# Substitutions in a minibinder against a GST N-terminal domain-containing protein

The target was a GST N-terminal domain-containing protein from Methanomicrobiales.

Target sequence, possibly one domain of the protein: MIPIVYTLDVCPNCERLKTALTEAGIEFEERDMQTRDSLVDLRCRACFAQEAPVLMTEKNVYESREIFTPDGCVYPGILAALRP

Starting minibinder: SFLRPLVLKILGHGRPGPLDRRLMVELENDVSLRTVEDIIRDAKERGISPRNIRFLERVKEEVKRQQ

Here is the predicted structure of the unmutated complex.
Amino acid sequence: MIPIVYTLDVCPNCERLKTALTEAGIEFEERDMQTRDSLVDLRCRACFAQEAPVLMTEKNVYESREIFTPDGCVYPGILAALRP
Amino acid sequence: SFLRPLVLKILGHGRPGPLDRRLMVELENDVSLRTVEDIIRDAKERGISPRNIRFLERVKEEVKRQQ
């Protein structure tokens, strides 16, 4: 499964995540978090997040507080889990 | 369709948040009165909170108004 980054409008943390994935050479899809299909996908995975970004992978769904360190950097463990 | 079980799952989890309210607006605009009545019956059987039942009753009244 290609990772999916769920975003909202005007989302600096969404841009930080997308940049980190791109710089790590990780392919991903971007989806608007507020569409019906996105909410269906998220809620079916038992993710009830109201904030973006949300990172969906085959094994995990990461909410924003699980993606970023307090300093605003993407946790290295997430990038390591997604590398080919 | 899948809207009915999804609505019940969200309302069973707790208070719907702002994003979930978009799905609830779809109930008002896209589903029949019979479908809303079925959802309410299922919600009561599942023990969904009185607060969320009252929300569903409001949706039912809006669907009636739109007929």

Nothing was measured in a laboratory: the structures were predicted, and each effect was judged from the computed interface.

1. The first design made Leu6Glu and Ile10Phe in the binder's first helix, where Leu6 lay against target Val40 and Arg43, and Ile10 against Arg43. The pair probably impaired predicted binding, so the starting design remained the current lead. The variant could not be placed reliably on the target. A charge at a nonpolar contact or crowding by the ring could have been responsible.

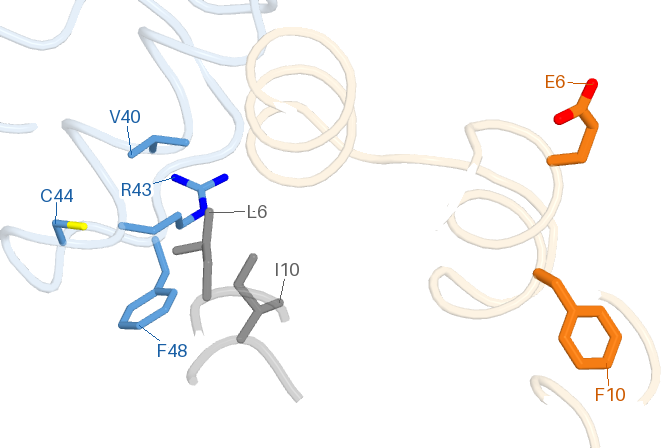
Leu6Glu and Ile10Phe overlaid on the earlier pose, with old side chains gray, new ones orange, and target Val40, Arg43, Cys44 and Phe48 blue. Throughout, dashed lines are the polar contacts of just the one model drawn; the text goes by what most predictions agree on, which may be fewer bonds.

2. Lys9Ala and Glu26Ser shortened two binder side chains. Lys9 had hydrogen-bonded to the backbone of target Cys44, while Glu26 only grazed target Arg36. Here the substitutions lowered predicted binding and were dropped. No dependable pose emerged. Alanine may have been too short to reach the target, although its effect could not be separated from the serine's.

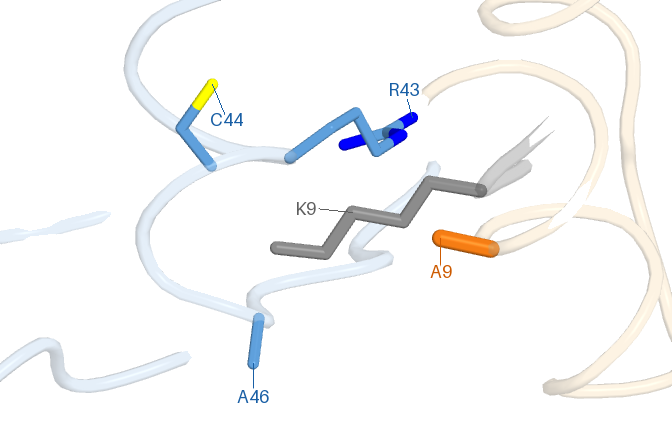
Lys9Ala beside target Arg43, Cys44 and Ala46.

3. Next came Phe2Leu and Glu26Arg. Binder Phe2 had rested on target Val40, and Glu26 lay at the edge of target Arg36. In the prediction, the pair appeared to compromise binding severely and was set aside. The binding mode became uncertain, perhaps because the new arginine repelled Arg36 or because leucine offered less surface than the ring.

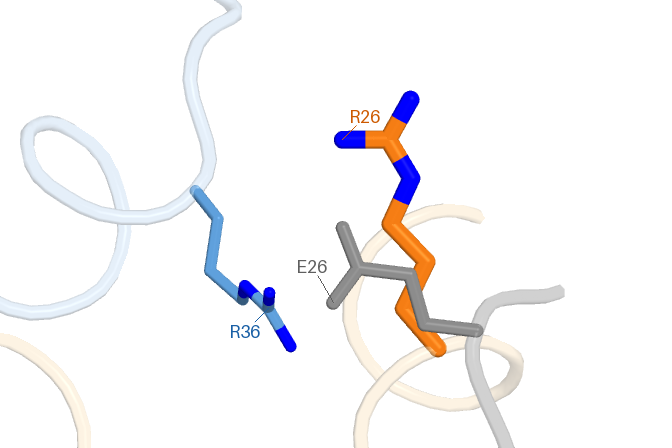
Glu26Arg beside target Arg36.

4. Ser49Val changed a binder loop residue that had no lasting contact with the target. The predicted result was likely better binding, and this design became the current lead. Valine made no consistent contact either, so the interface did not explain the gain. An effect on the binder's own conformation was one possibility.

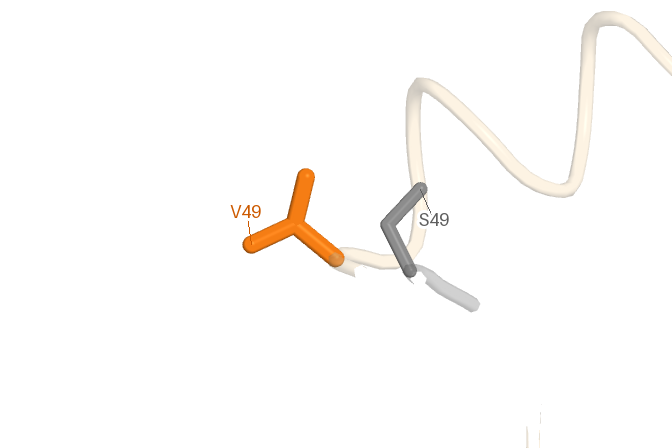
Ser49Val, with no target residue near enough to show.

5. Gly17His and Leu19Ser altered the start of the binder's second helix and the loop before it. Gly17 had brushed target Gln50, while Leu19 nestled against target Met33, Leu39 and Gln50 and made a backbone hydrogen bond to Gln50. As modelled, this was likely a far poorer binder than the current lead, and it was discarded. No clear pose was found. Serine may have left a hydrophobic patch uncovered, or histidine may have strained the loop.

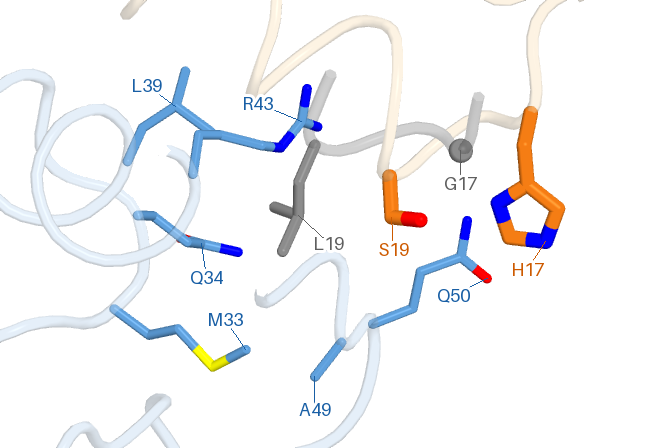
Leu19Ser and Gly17His near target Met33, Leu39 and Gln50.

6. Pro18Asn was paired with Asp20Gln. Binder Pro18 had only skimmed target Gln50, but Asp20 formed a salt bridge with target Arg43 and a hydrogen bond with Gln50. The pair probably impaired modelled binding greatly and was not kept. The complex was too uncertain to assign contacts. Neutral glutamine could not form a salt bridge, a plausible cost, though losing proline's rigidity may also have mattered.

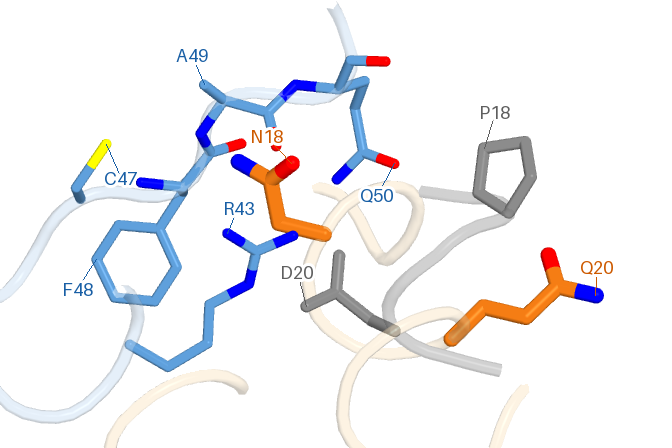
Asp20Gln and Pro18Asn overlaid on the earlier pose, near target Arg43, Phe48 and Gln50.

7. Arg22Met replaced a binder residue in the second helix that made only slight contact with target Gln34. Here the single substitution sharply lowered predicted binding, so arginine stayed. The variant had no reliable pose. So faint a contact hardly explained the loss, but arginine's charge or hydrogen-bonding ability may have helped position the helix.

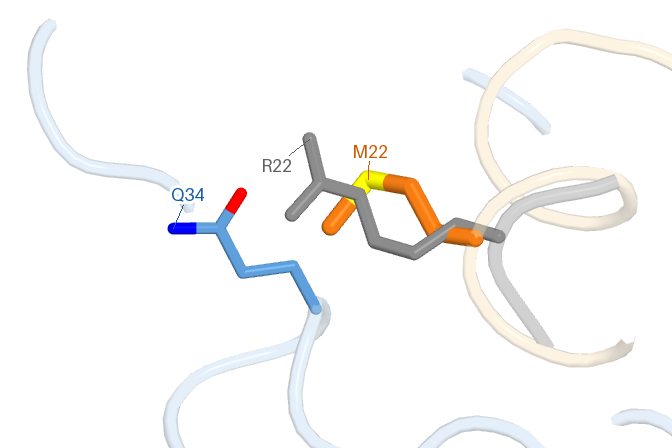
Arg22Met beside target Gln34.

8. Glu28Phe and Thr35Arg changed the binder's second and third helices, at positions with no persistent target contact. Computed binding appeared to receive a large boost, and both joined Val49 in the current lead. Neither new residue engaged the target consistently, leaving the gain unexplained by contacts. Either or both might have favored a binder conformation that suited the target.

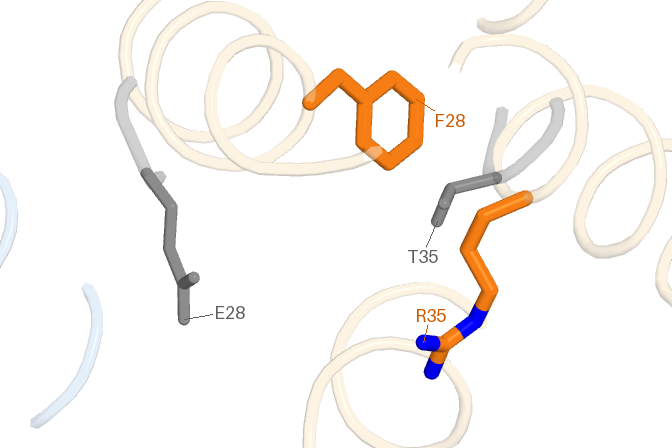
Glu28Phe and Thr35Arg, with the old binder overlaid on the new pose and no target residue near enough to show.

9. Lys9Glu and Asp20His changed two charged binder residues. Lys9 had bonded to the backbone of target Cys44, and Asp20 to target Arg43 and Gln50. In short, the prediction was likely much worse binding, and neither was retained. No trustworthy pose remained. Glutamate could not donate lysine's hydrogen bond, and histidine lacked the negative charge to pair with Arg43, so either could have contributed.

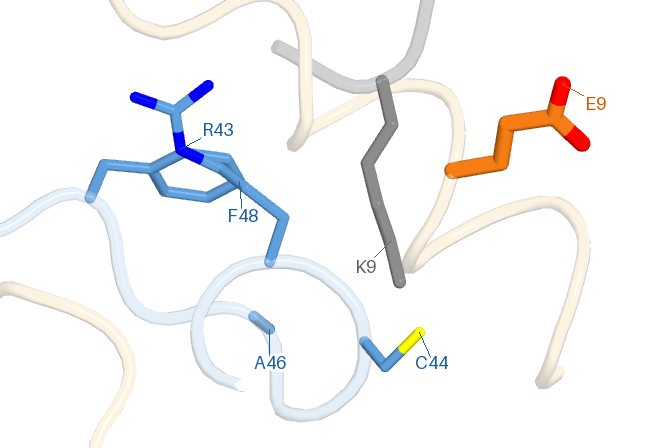
Lys9Glu near target Arg43, Cys44, Ala46 and Phe48.

10. Leu19Tyr enlarged the binder residue that, in the current lead, sat against target Met33, Gln34, Leu39 and Gln50. The variant was predicted to be a far poorer binder, so leucine stayed. Tyrosine kept those neighbors and the backbone hydrogen bond to Gln50, and also reached target Leu8. The contacts alone did not explain the loss, but a bulky ring with a polar tip may have fitted this largely nonpolar site poorly.

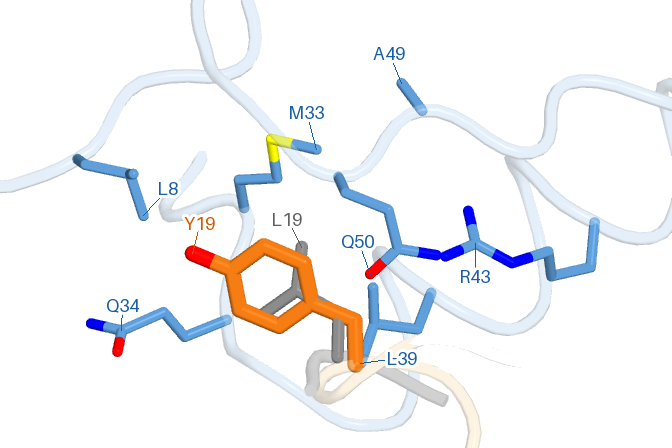
Leu19Tyr among target Leu8, Met33, Gln34, Leu39 and Gln50.

11. Lys9Phe was combined with Glu26Ser. Binder Lys9 had still hydrogen-bonded to the backbone of target Cys44, and Glu26 grazed target Arg36. The pair probably improved predicted binding and entered the current lead. Phe9 settled against target Ala46 and Phe48, and Ser26 made a backbone hydrogen bond to Arg36, although binder Leu6 lost contact with target Arg43. Because Glu26Ser had also accompanied Lys9Ala, the ring's nonpolar packing was a tempting explanation, but the lead had changed since then and neither substitution was tested alone.

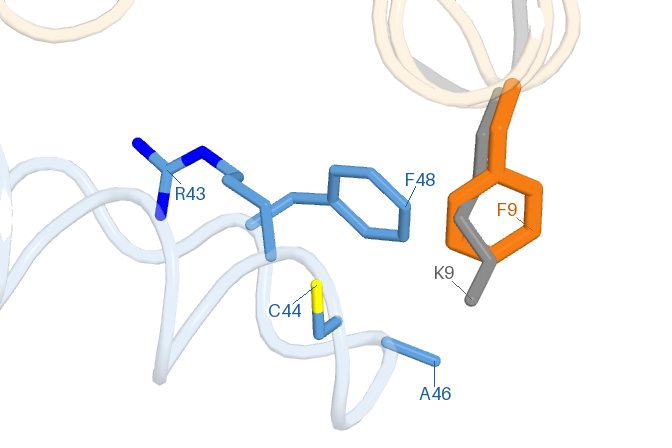
Lys9Phe near target Arg43, Cys44, Ala46 and Phe48.

12. Leu19Ile and Leu23Phe reshaped two binder residues one helical turn apart. Leu19 had contacted target Met33, Leu39 and Gln50, and Leu23 target Arg36 and Leu39. The pair appeared to compromise modelled binding badly and was dropped. Ile19 lost Leu39, while Phe23 kept both neighbors. Elsewhere, binder Phe9 left target Ala46, and binder Arg22 rearranged against target Gln34. The new shapes may have shifted how the binder sat.

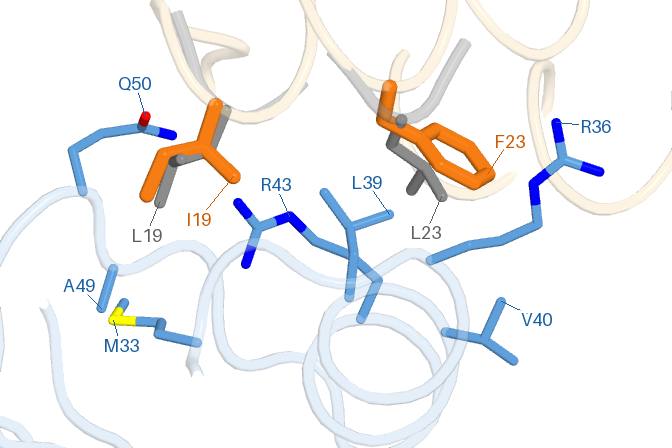
Leu19Ile and Leu23Phe near target Met33, Arg36, Leu39 and Gln50.

13. Pro18Thr replaced the binder proline that lightly touched target Gln50. The computed verdict was likely much worse binding, and proline stayed. The variant could not be positioned with confidence. The slight original contact did not account for this, suggesting that proline served to fix the backbone at the start of the second helix.

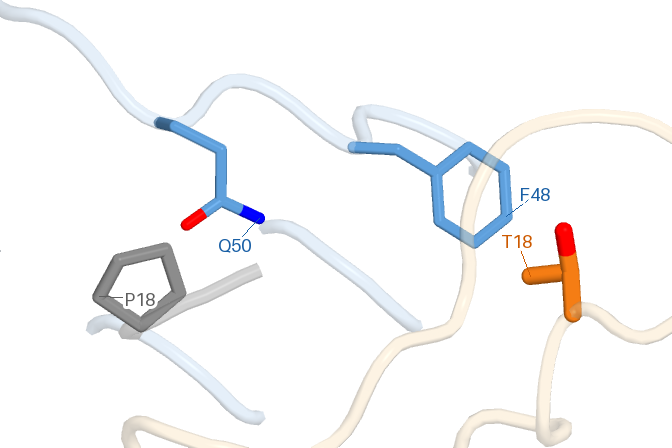
Pro18Thr overlaid on the earlier pose, near target Phe48 and Gln50.

14. Leu19Ile was next paired with Arg22Pro. Binder Leu19 had lain against target Met33, Leu39 and Gln50, while Arg22 by now rested on target Gln34 and hydrogen-bonded to its backbone. As predicted, this was likely a much weaker binder than the current lead, and it was discarded. Ile19 lost Met33, and Pro22 made no lasting contact. Binder Phe9 moved from target Ala46 and Phe48 to Cys44, and binder Ser26 lost its bond to target Arg36. Proline may have distorted the helix, though isoleucine could have shared the blame.

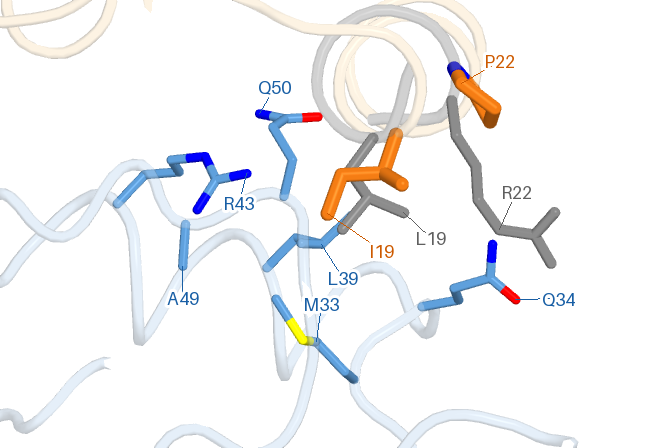
Leu19Ile and Arg22Pro near target Met33, Gln34, Leu39 and Gln50.

15. Pro18Tyr and Leu27Tyr put two aromatic rings on the binder's second helix. Pro18 had skimmed target Gln50, and Leu27 had leaned on target Arg36. The pair probably caused a large drop in predicted binding and was not kept. Tyr18 gained packing and a backbone hydrogen bond with Gln50, but Tyr27 scarcely reached Arg36, and binder Ser26 lost its bond there. A looser hold on Arg36 or the missing proline may have outweighed the new contacts.

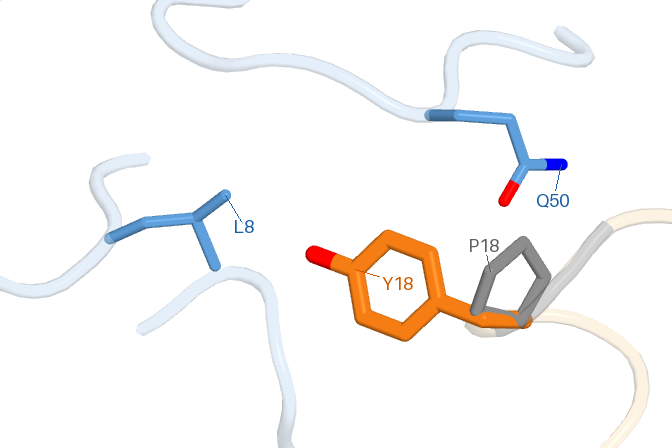
Pro18Tyr near target Leu8 and Gln50.

16. Leu23Ile moved the branch point of the binder side chain lying against target Arg36 and Leu39. Here the substitution greatly lowered computed binding, so leucine stayed. Ile23 kept Leu39 but traded Arg36 for target Gln34. Binder Phe9 lost target Ala46 and Phe48, and binder His13 also lost Phe48. Branching nearer the backbone may have tilted the binder enough to disturb its first helix.

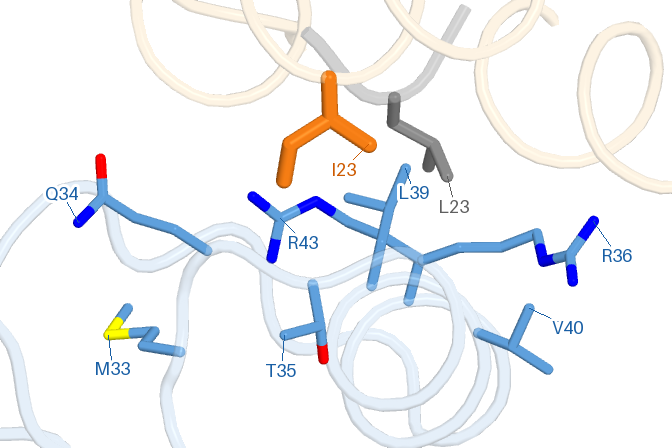
Leu23Ile near target Gln34, Arg36 and Leu39.

17. Leu23Phe, this time alone, replaced the same binder leucine beside target Arg36 and Leu39. It appeared to compromise predicted binding heavily and was rejected. Phe23 kept both contacts and added target Val40, while binder Leu6 gained target Val40, Arg43 and Cys44. These added contacts did not explain the loss. Together with the isoleucine result, it suggested that the site preferred leucine's particular shape.

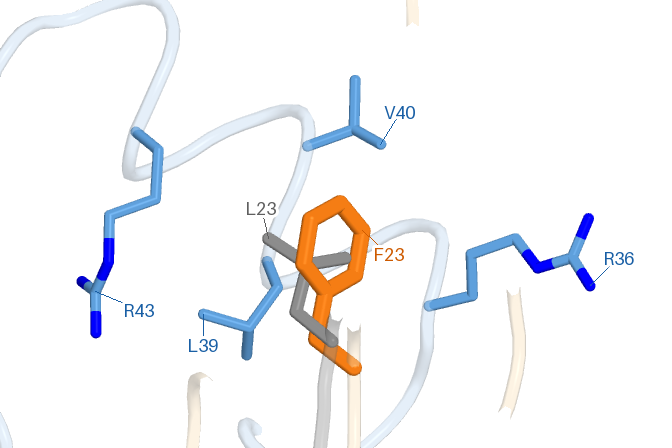
Leu23Phe near target Arg36, Leu39, Val40 and Arg43.

The best design overall was design 11, which carried Lys9Phe, Glu26Ser, Glu28Phe, Thr35Arg and Ser49Val. It was predicted to bind far better than the starting minibinder, with a confidently modelled interface.

Final sequence: SFLRPLVLFILGHGRPGPLDRRLMVSLFNDVSLRRVEDIIRDAKERGIVPRNIRFLERVKEEVKRQQ

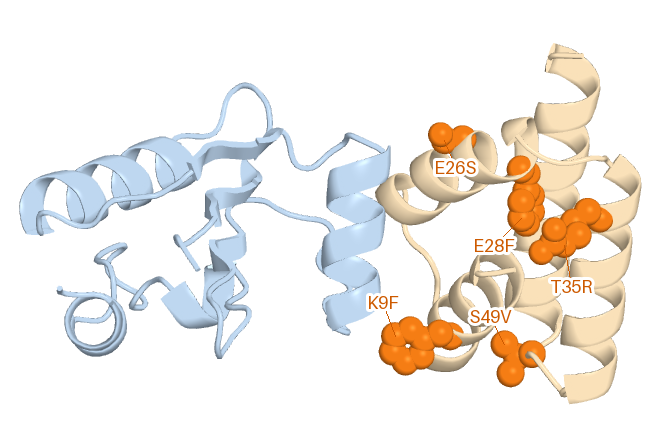
The whole final complex, with the target pale blue, the binder pale orange and side chains that differ from the start as orange spheres.

The predictions favored an interface built around the binder's second helix. Leu19 covered target Met33 and Leu39 and made a backbone hydrogen bond to Gln50, while Leu23 lay against target Arg36 and Leu39. Charged side chains flanked these leucines: Asp20 paired with target Arg43 and bonded to Gln50, and Arg22 reached target Gln34. Proline was preferred at binder position 18, probably for its rigidity. Farther along, binder Ser26, Leu27 and Asp30 held target Arg36 through a backbone hydrogen bond, packing and a salt bridge respectively, although Asp30 was never varied.

On the binder's first helix, the favored design offered aromatic and nonpolar side chains: Phe2 on target Cys44, Phe9 on target Ala46 and Phe48, Ile10 on target Arg43, and His13 on target Phe48. Away from the interface, the predictions also favored binder Val49 and the combination of Phe28 and Arg35, for reasons the contacts did not reveal.

The predictions argued against replacing binder Pro18, removing the charges at positions 20 and 22, and resizing or rebranching the leucines at 19 and 23, though the evidence for Asp20 came only from paired substitutions. At both leucine positions, a larger ring touched more of the target yet was predicted to bind far worse, so a close fit appeared to matter more than added bulk.